# Redesigning a nanobody against an Anaerobacillus FeS cluster biogenesis protein

The starting design was a 120-residue nanobody bound, in a model, to an FeS cluster biogenesis domain-containing protein from Anaerobacillus.

Target sequence: MVFEISQSAAEFYKNEFVLGNNEAVRLFVRGAEGFFIGVEKDLLEKESHIIEKNGVKFFITENDQWHFEGKTLDFDPKTESMILS

Starting nanobody: QVKLQQSGGGLVQPGGSLRLSCAASESIPRTDAYGWYRQAPGNQRELVATITGYLMVFYADSVKGRFTISRDNAKNTVYLQMNNLEPGDTAVYYCNLRGFSSRDPPEEYWGQGTQVTVSS

Structure prediction before any mutation:
């Protein structure tokens, strides 16, 4: 079971968020077919998949994990966007 | 409340390019998502692309590699760059703004629509 975050993606979010104790970057999905992928600062939750990259913790709660399975989150500086593929 | 003003669109030949714009009437939270949808006559409205203030994007398979969504948070504007247009891209395109937090119910706003016609 694999979900990867690239170095560049992690670096972008490291610079975007000020994370306090017990806070991490939450990845989540909205919409019936997962068309809306969200990112936010939130308190780390027990029943989550946790990834640490470039000194930043990311987490995906159980209900959202289905959309991230087998994918990579990567930042493209030319288009200035994050791509989940 | 929030108004979404669309611009761009029009008639273009196959293989051509267009850029659509959608400006929000006020400052938009970084957690909110813009989306582009399209609807051809007789069809259901379909999602084309989305982007959040933290730059997470999604593209429908039919437009991957040809369309690029981007946003300018300082101008409260989202863009859709459409390259290598095909007749099947002919539709009314709508921008959408959706409140987008893991904890809050979404609020949703729609632009007025703009026609894109791809024909020779």
């Amino acid at each position: 079971m694999v979900f990867e975050i690239s170095q560049s993606a992690a670096e972008f979010y490291k610079n975007e968020f000020v994370l306090g104790n017990n806070e991490a970057v939450r990845l989540f999905v909205r919409g019936a077919e997962g068309f809306f992928i969200g990112v936010e600062k939130d308190l780390l939750e027990k029943e989550s998949h946790i990834i640490e990259k470039n000194g930043v913790k990311f987490f995906i709660t159980e209900n959202d994990q289905w959309h991230f399975e087998g994918k990579t989150l990567d930042f493209d500086p030319k288009t200035e966007s994050m791509i989940l593929s | 409340q929030v108004k979404l003003q669309q611009s761009g669109g029009g008639l273009v030949q196959p293989g051509g390019s267009l850029r659509l714009s959608c400006a929000a009437s006020e400052s938009i939270p970084r957690t909110d998502a813009y989306g582009w949808y399209r609807q051809a006559p007789g069809n259901q409205r379909e999602l084309v692309a989305t982007i959040t203030g933290y730059l997470m994007v999604f593209y429908a398979d039919s437009v991957k590699g040809r369309f690029t969504i981007s946003r300018d948070n300082a101008k409260n504007t989202v863009y859709l760059q459409m390259n290598n247009l095909e007749p099947g891209d002919t539709a009314v395109y709508y921008c959408n703004l959706r409140g987008f937090s893991s904890r809050d119910p979404p609020e949703e706003y729609w632009g007025q629509g703009t026609q894109v016609t791809v024909s020779s």

Residues are numbered sequentially along each chain, not by an antibody scheme. CDR2 made much of the interface: Tyr54, Leu55 and Met56 settled among the target's Phe12, Phe17, Ile37, Val39 and Leu73, while Leu55 and Val57 paired backbone to backbone with its Met82. The binder's Leu47, Thr50, Phe58 and Arg98 gathered around the target's Phe35 and Phe36. In CDR3, Phe100 lay across the target's Phe28 and Arg30, and in CDR1 the binder's own Arg30 formed a salt bridge with target Glu16.

All structures and outcomes here were computed, and none was tested experimentally. Each mutant was made from, and compared with, the best design so far, called the template.

## R98F

When introduced into the binder, R98F had no clear effect on predicted binding. In CDR3, Arg98 had rested against the target's Phe36. The phenylalanine kept that contact and also reached target Arg30 and Gly31, but the extra packing brought no advantage, and the template stayed.

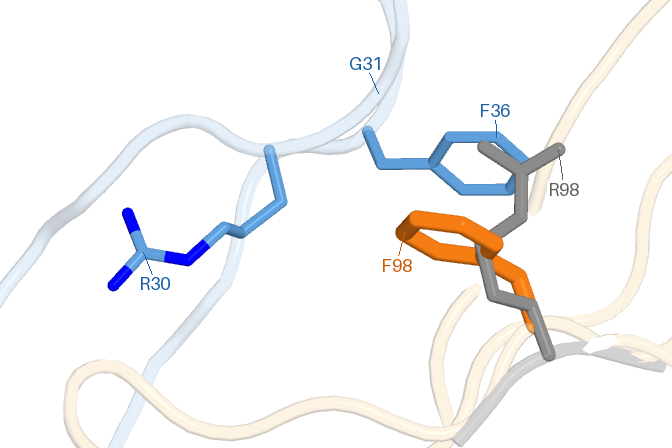
R98F beside target Arg30, Gly31 and Phe36, with the old side chain in gray, the new one in orange and target residues in blue. Only one of the repeated predictions is pictured each time, with dashes for its possible hydrogen bonds; a bond that most other predictions lack is treated as absent in the text.

## A33Y+F58Y+F100W

With A33Y+F58Y+F100W, the binder was predicted to perform like the template. Tyr33 in CDR1 packed against target Phe36, which alanine had only brushed, and Tyr58 kept the contact with target Phe35. Trp100, however, merely grazed the target's Arg30, giving up phenylalanine's broad footprint. Gains and losses may have cancelled, and nothing was kept.

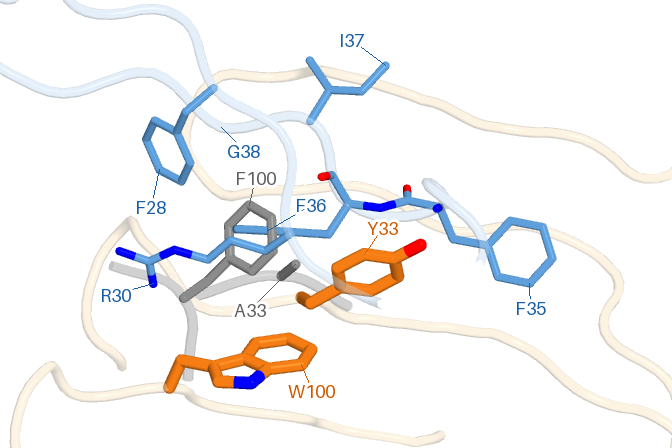
F100W and A33Y with target Phe28, Arg30 and Phe35 through Gly38.

## R30K+A33Y+F100W

The R30K+A33Y+F100W mutant was set against the template, and its computed binding was superior. Lys30 preserved the salt bridge to target Glu16. This time Tyr33 both packed on the target's Phe36 and Ile37 and hydrogen-bonded to the backbone from Phe36 to Gly38, while Trp100 lay on target Phe28 and Arg30.

Tyrosine suits an exposed strand, offering a ring for nonpolar side chains and a hydroxyl for the backbone. That may explain the gain, though no change was isolated. All three entered the template.

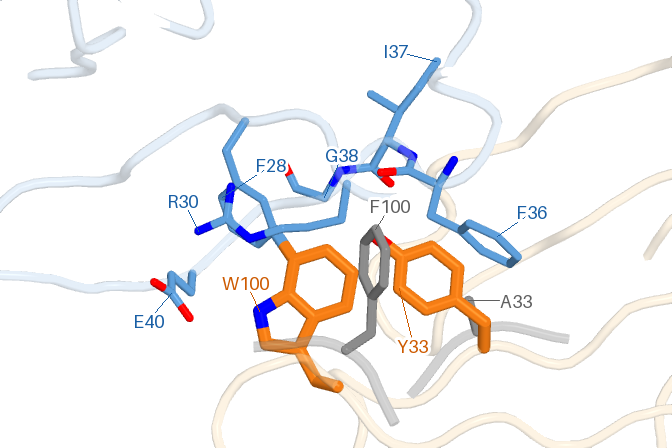
F100W and A33Y with target Phe28, Arg30, Phe36, Ile37, Gly38 and Glu40.

## T52F+R98S

Per the model, T52F+R98S impaired recognition of the target. Phe52 in CDR2 packed on target Phe36 and Ile37, where threonine had hardly reached, but Ser98 lost arginine's contact with Phe36. The binder shifted, breaking the Lys30 salt bridge and Tyr33's hold on Phe36. The new ring may have crowded an occupied site, and the mutant was dropped.

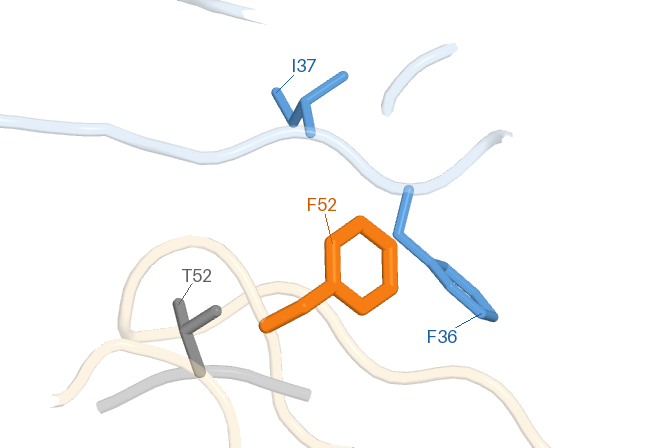
T52F next to target Phe36 and Ile37.

## I28V+F58Y

Introducing I28V+F58Y improved predicted binding. Position 28 in CDR1 made no lasting target contact with either side chain, and Tyr58 packed on target Phe35 just as phenylalanine had. The contacts did not explain the gain, but both changes were carried forward.

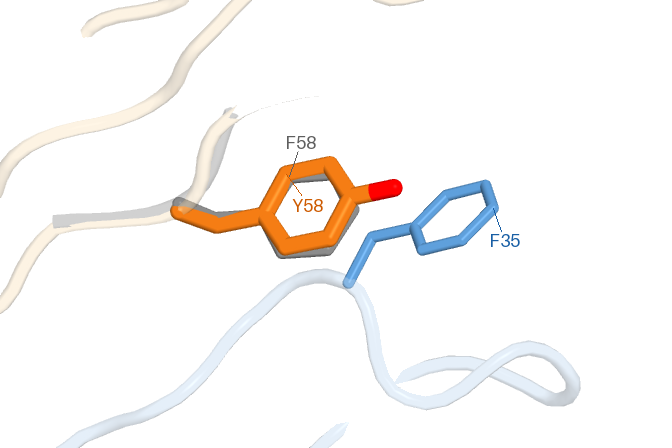
F58Y against target Phe35.

## Y33L+T50S+M56L

Carrying Y33L+T50S+M56L, the binder fell far short of the template in the prediction. Leu33 still touched target Phe36, but its side chain could not hydrogen-bond to the strand. Ser50 lost threonine's bond to the target's Phe35 backbone, and Leu56 touched target Gly38 and Met82 but no longer Leu73. The binder moved, taking Leu47 and Tyr58 off Phe35, and the changes were discarded.

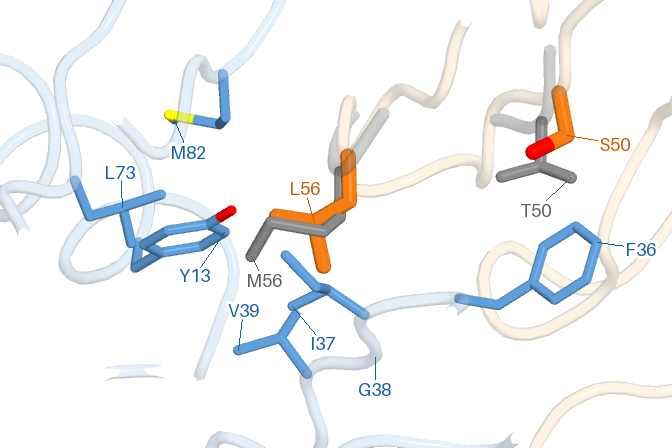
M56L and T50S with target Tyr13, Phe36 through Val39, Leu73 and Met82.

## Y33V+M56I+Y58N

Compared with the template, Y33V+M56I+Y58N showed much poorer modelled binding. Val33 made no stable contact, Ile56 traded target Leu73 for Met82, and Asn58 only skimmed the Phe35 that tyrosine had covered. The binder's Leu47 and Thr50 also let go of Phe35. Removing two rings probably left this aromatic patch poorly matched, and the template stood.

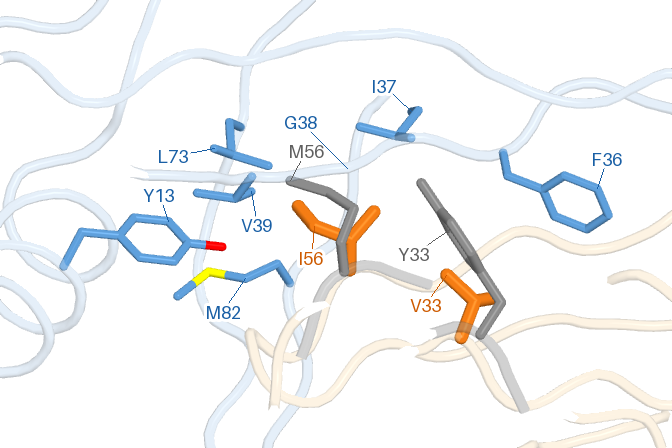
M56I and Y33V with target Tyr13, Phe36 through Val39, Leu73 and Met82.

## L55Y+M56W+Y58F

According to the model, L55Y+M56W+Y58F severely impaired recognition. Tyr55 kept leucine's contacts and added target Glu80, while Trp56 reached further than methionine, touching target Leu84 and hydrogen-bonding to Tyr13. But Phe58 came off target Phe35, and the binder's Tyr33, Thr50 and Tyr54 each lost a hydrogen bond. The added bulk may have pried neighbors out of place, and none of it was kept.

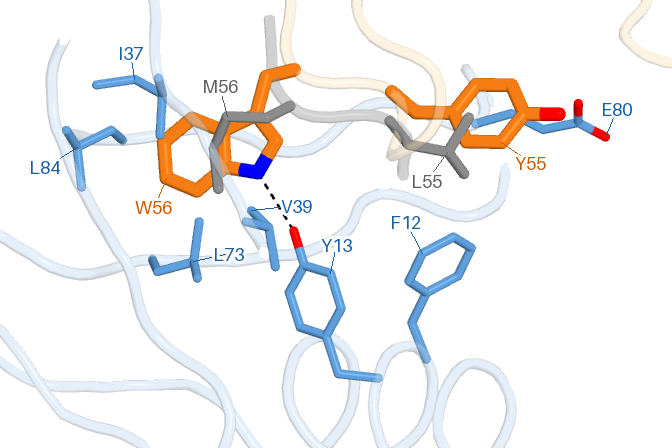
M56W and L55Y with target Phe12, Tyr13, Ile37, Val39, Leu73, Glu80 and Leu84.

## T50F+Y54F+L55T

Placed in the binder, T50F+Y54F+L55T greatly weakened predicted binding. No reliable pose emerged, so the new contacts were unknown. In the template, which was retained, Thr50 bonded to the target's Phe35 backbone, Tyr54 lay against its Glu16, Phe17 and Val39, and Leu55 covered its Phe12. Losing two hydroxyls, adding bulk at 50 or shrinking 55 could each have contributed.

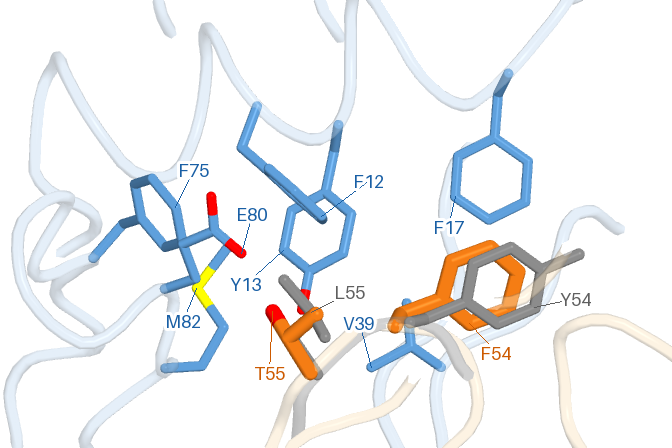
Y54F and L55T with target Phe12, Tyr13, Phe17, Val39, Phe75, Glu80 and Met82.

## K30Y+L55K+R98A

The binder with K30Y+L55K+R98A was predicted to underperform the template badly. It too could not be placed with confidence, and was set aside. Tyrosine lacks the charge that Lys30 offered target Glu16, lysine brings a charge where Leu55 met target Phe12, and alanine lacks Arg98's reach toward target Phe36. Any of these might have mattered.

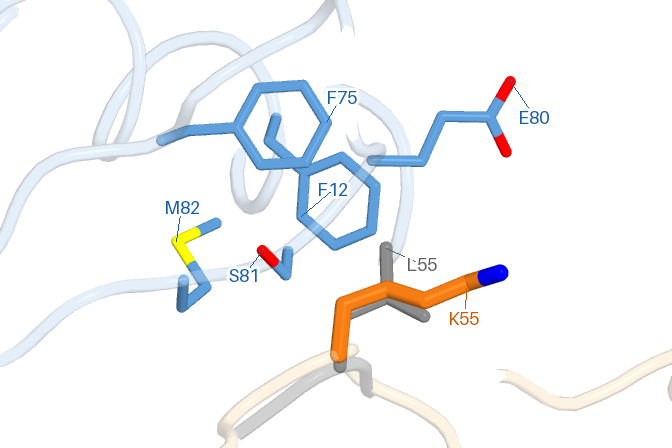
L55K with target Phe12, Phe75, Glu80, Ser81 and Met82.

## Y33V+P105E

Against the template, the computed binding of Y33V+P105E was far inferior. Val33 touched target Phe36 but lost tyrosine's backbone hydrogen bonds and its packing on Ile37. Position 105 in CDR3 had no lasting contact before or after, making position 33 the likelier cause. Neither change was kept.

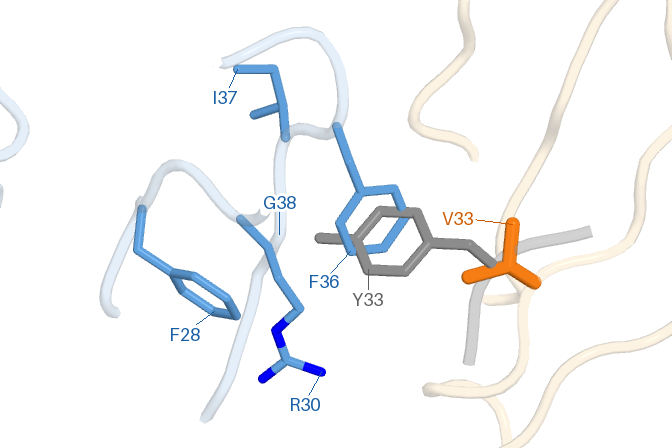
Y33V with target Phe28, Arg30, Phe36, Ile37 and Gly38.

## Y33V+M56I

In the model, Y33V+M56I sharply reduced recognition. Val33 lost tyrosine's grip on the target strand, and Ile56 again reached target Met82 instead of Leu73. The binder's Leu47 and Thr50 lost target Phe35 even with Tyr58 present. New hydrogen bonds from CDR3's Ser102 to target Arg26 and Glu40 evidently did not compensate, and the template remained.

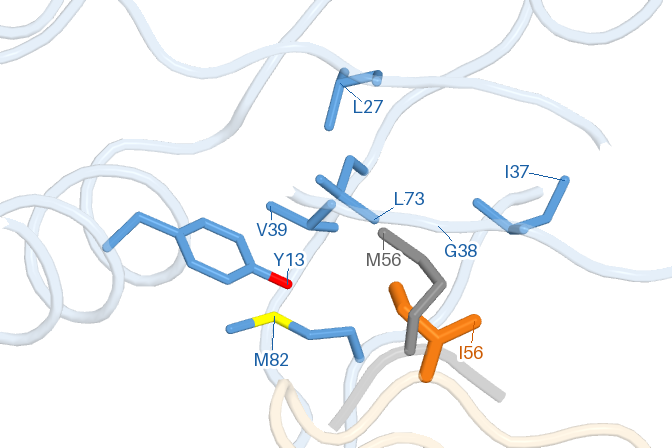
M56I with target Tyr13, Leu27, Ile37, Gly38, Val39, Leu73 and Met82.

## Y34M

When introduced alone, Y34M improved predicted binding. Neither residue at this CDR1 position made steady contact with the target. Methionine may have helped support the loop carrying neighboring Tyr33, but the contacts gave no explanation. The change joined the template.

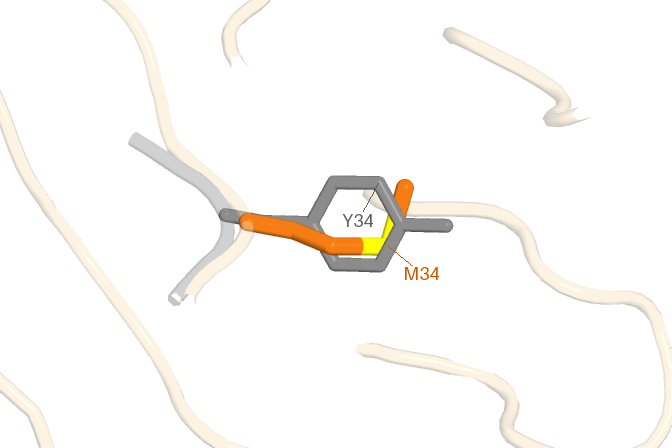
Y34M, with no target residue close enough to be drawn.

## Y33V

With Y33V alone, the binder was predicted to do far worse than the template. Valine still touched target Phe36, but the hydrogen bond to that residue's backbone and the packing on Ile37 were gone. This isolated a change shared by three earlier mutants and showed that it could cause a large loss unaided, probably because valine is short and has no hydroxyl. Tyr33 stayed.

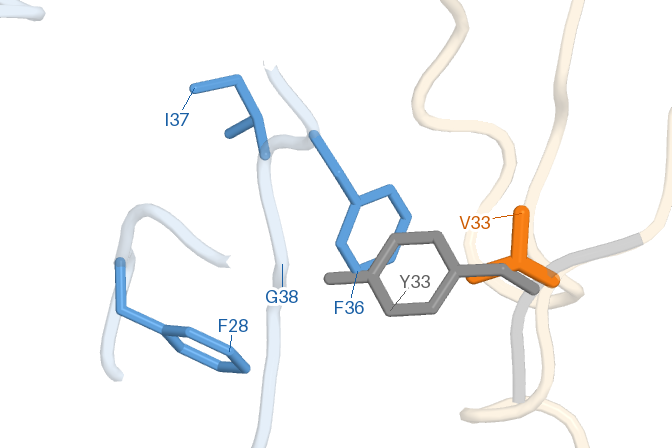
Y33V with target Phe28, Phe36, Ile37 and Gly38.

## V57R

The V57R mutant was weighed against the template, and its modelled binding was much weaker. Val57 in CDR2 had packed on target Ser81, whereas arginine hydrogen-bonded to Ser81 and the Glu80 backbone. The binder shifted, and Tyr33, Leu47 and Tyr54 lost interactions with target Phe36, Phe35 and Tyr13, respectively. Accommodating the long, charged side chain seemingly cost more than its bonds repaid, so valine was retained.

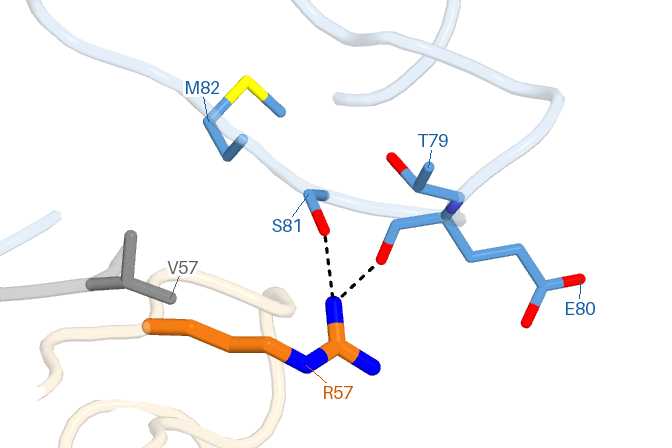
V57R with target Thr79, Glu80, Ser81 and Met82.

## Y33K+T52K

Per the model, Y33K+T52K drastically impaired recognition. No dependable pose was found. Tyr33 had gripped target Phe36 and Ile37, and Thr52 had sat just at the edge of Ile37. Two positive charges were probably a poor match for this nonpolar surface, and the mutant was not kept.

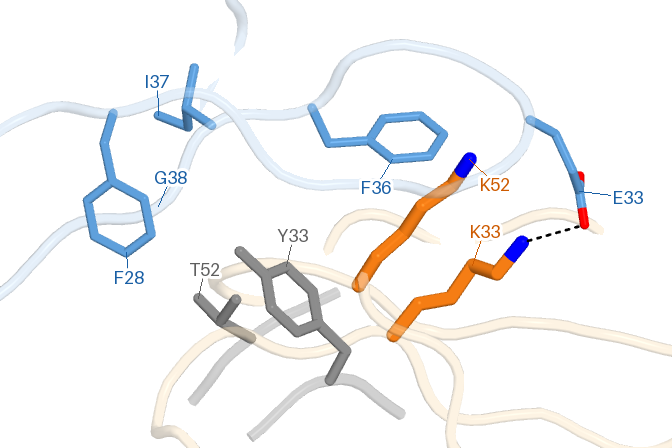
Y33K and T52K with target Phe28, Glu33, Phe36, Ile37 and Gly38.

## G99V+S102G+E107T

Adding G99V+S102G+E107T improved predicted binding. None of these CDR3 positions had a stable target contact in the template or the mutant. Elsewhere, the binder's Leu47 gained packing on target Phe36, and Met56 on target Met82. A subtly reshaped CDR3 may have let the binder settle better, though no single change could be credited. All three were kept.

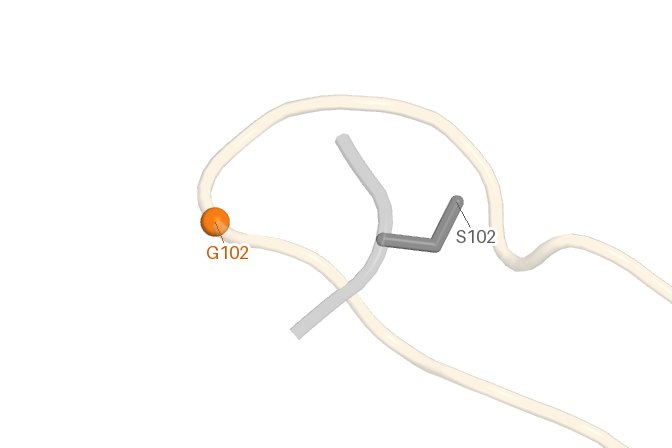
S102G, with the old binder laid onto the new pose and no target residue close enough to be drawn.

## The final design

That mutant was the best overall, with a confidently modelled interface and far better predicted binding than the start. It carried I28V+R30K+A33Y+Y34M+F58Y+G99V+F100W+S102G+E107T.

Final nanobody: QVKLQQSGGGLVQPGGSLRLSCAASESVPKTDYMGWYRQAPGNQRELVATITGYLMVYYADSVKGRFTISRDNAKNTVYLQMNNLEPGDTAVYYCNLRVWSGRDPPTEYWGQGTQVTVSS

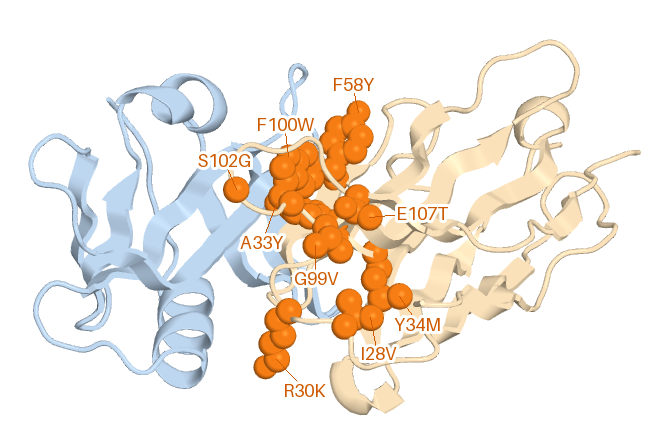
The whole final complex, with the target in pale blue, the binder in pale orange and side chains that differ from the start as orange spheres.

## What this target wants

The predictions favored covering the target's Phe35, Phe36 and Ile37 while hydrogen-bonding to the backbone beside them. Binder Tyr33 did both and had the clearest support, since every mutant that replaced it fared far worse. Leu47, Thr50 and an aromatic ring at 58 completed this patch, and position 98 accepted either arginine or phenylalanine. Trp100 sat between target Phe36 and Arg30.

The other anchor was CDR2, with Tyr54 against target Phe17, Leu55 on Phe12 and paired with the Met82 backbone, and a flexible, nonpolar Met56 reaching Leu73. The favored designs kept these residues, along with a positive charge at binder position 30 facing target Glu16, although none of them was varied alone.

The predictions disfavored shrinking Tyr33 and putting arginine in place of the compact Val57. Combinations that added bulk to CDR2 or placed lysine against nonpolar surfaces also did poorly, and new contacts were no help when established ones broke. Some gains came instead from positions off the interface, at 34 and in CDR3, with the main anchors left in place.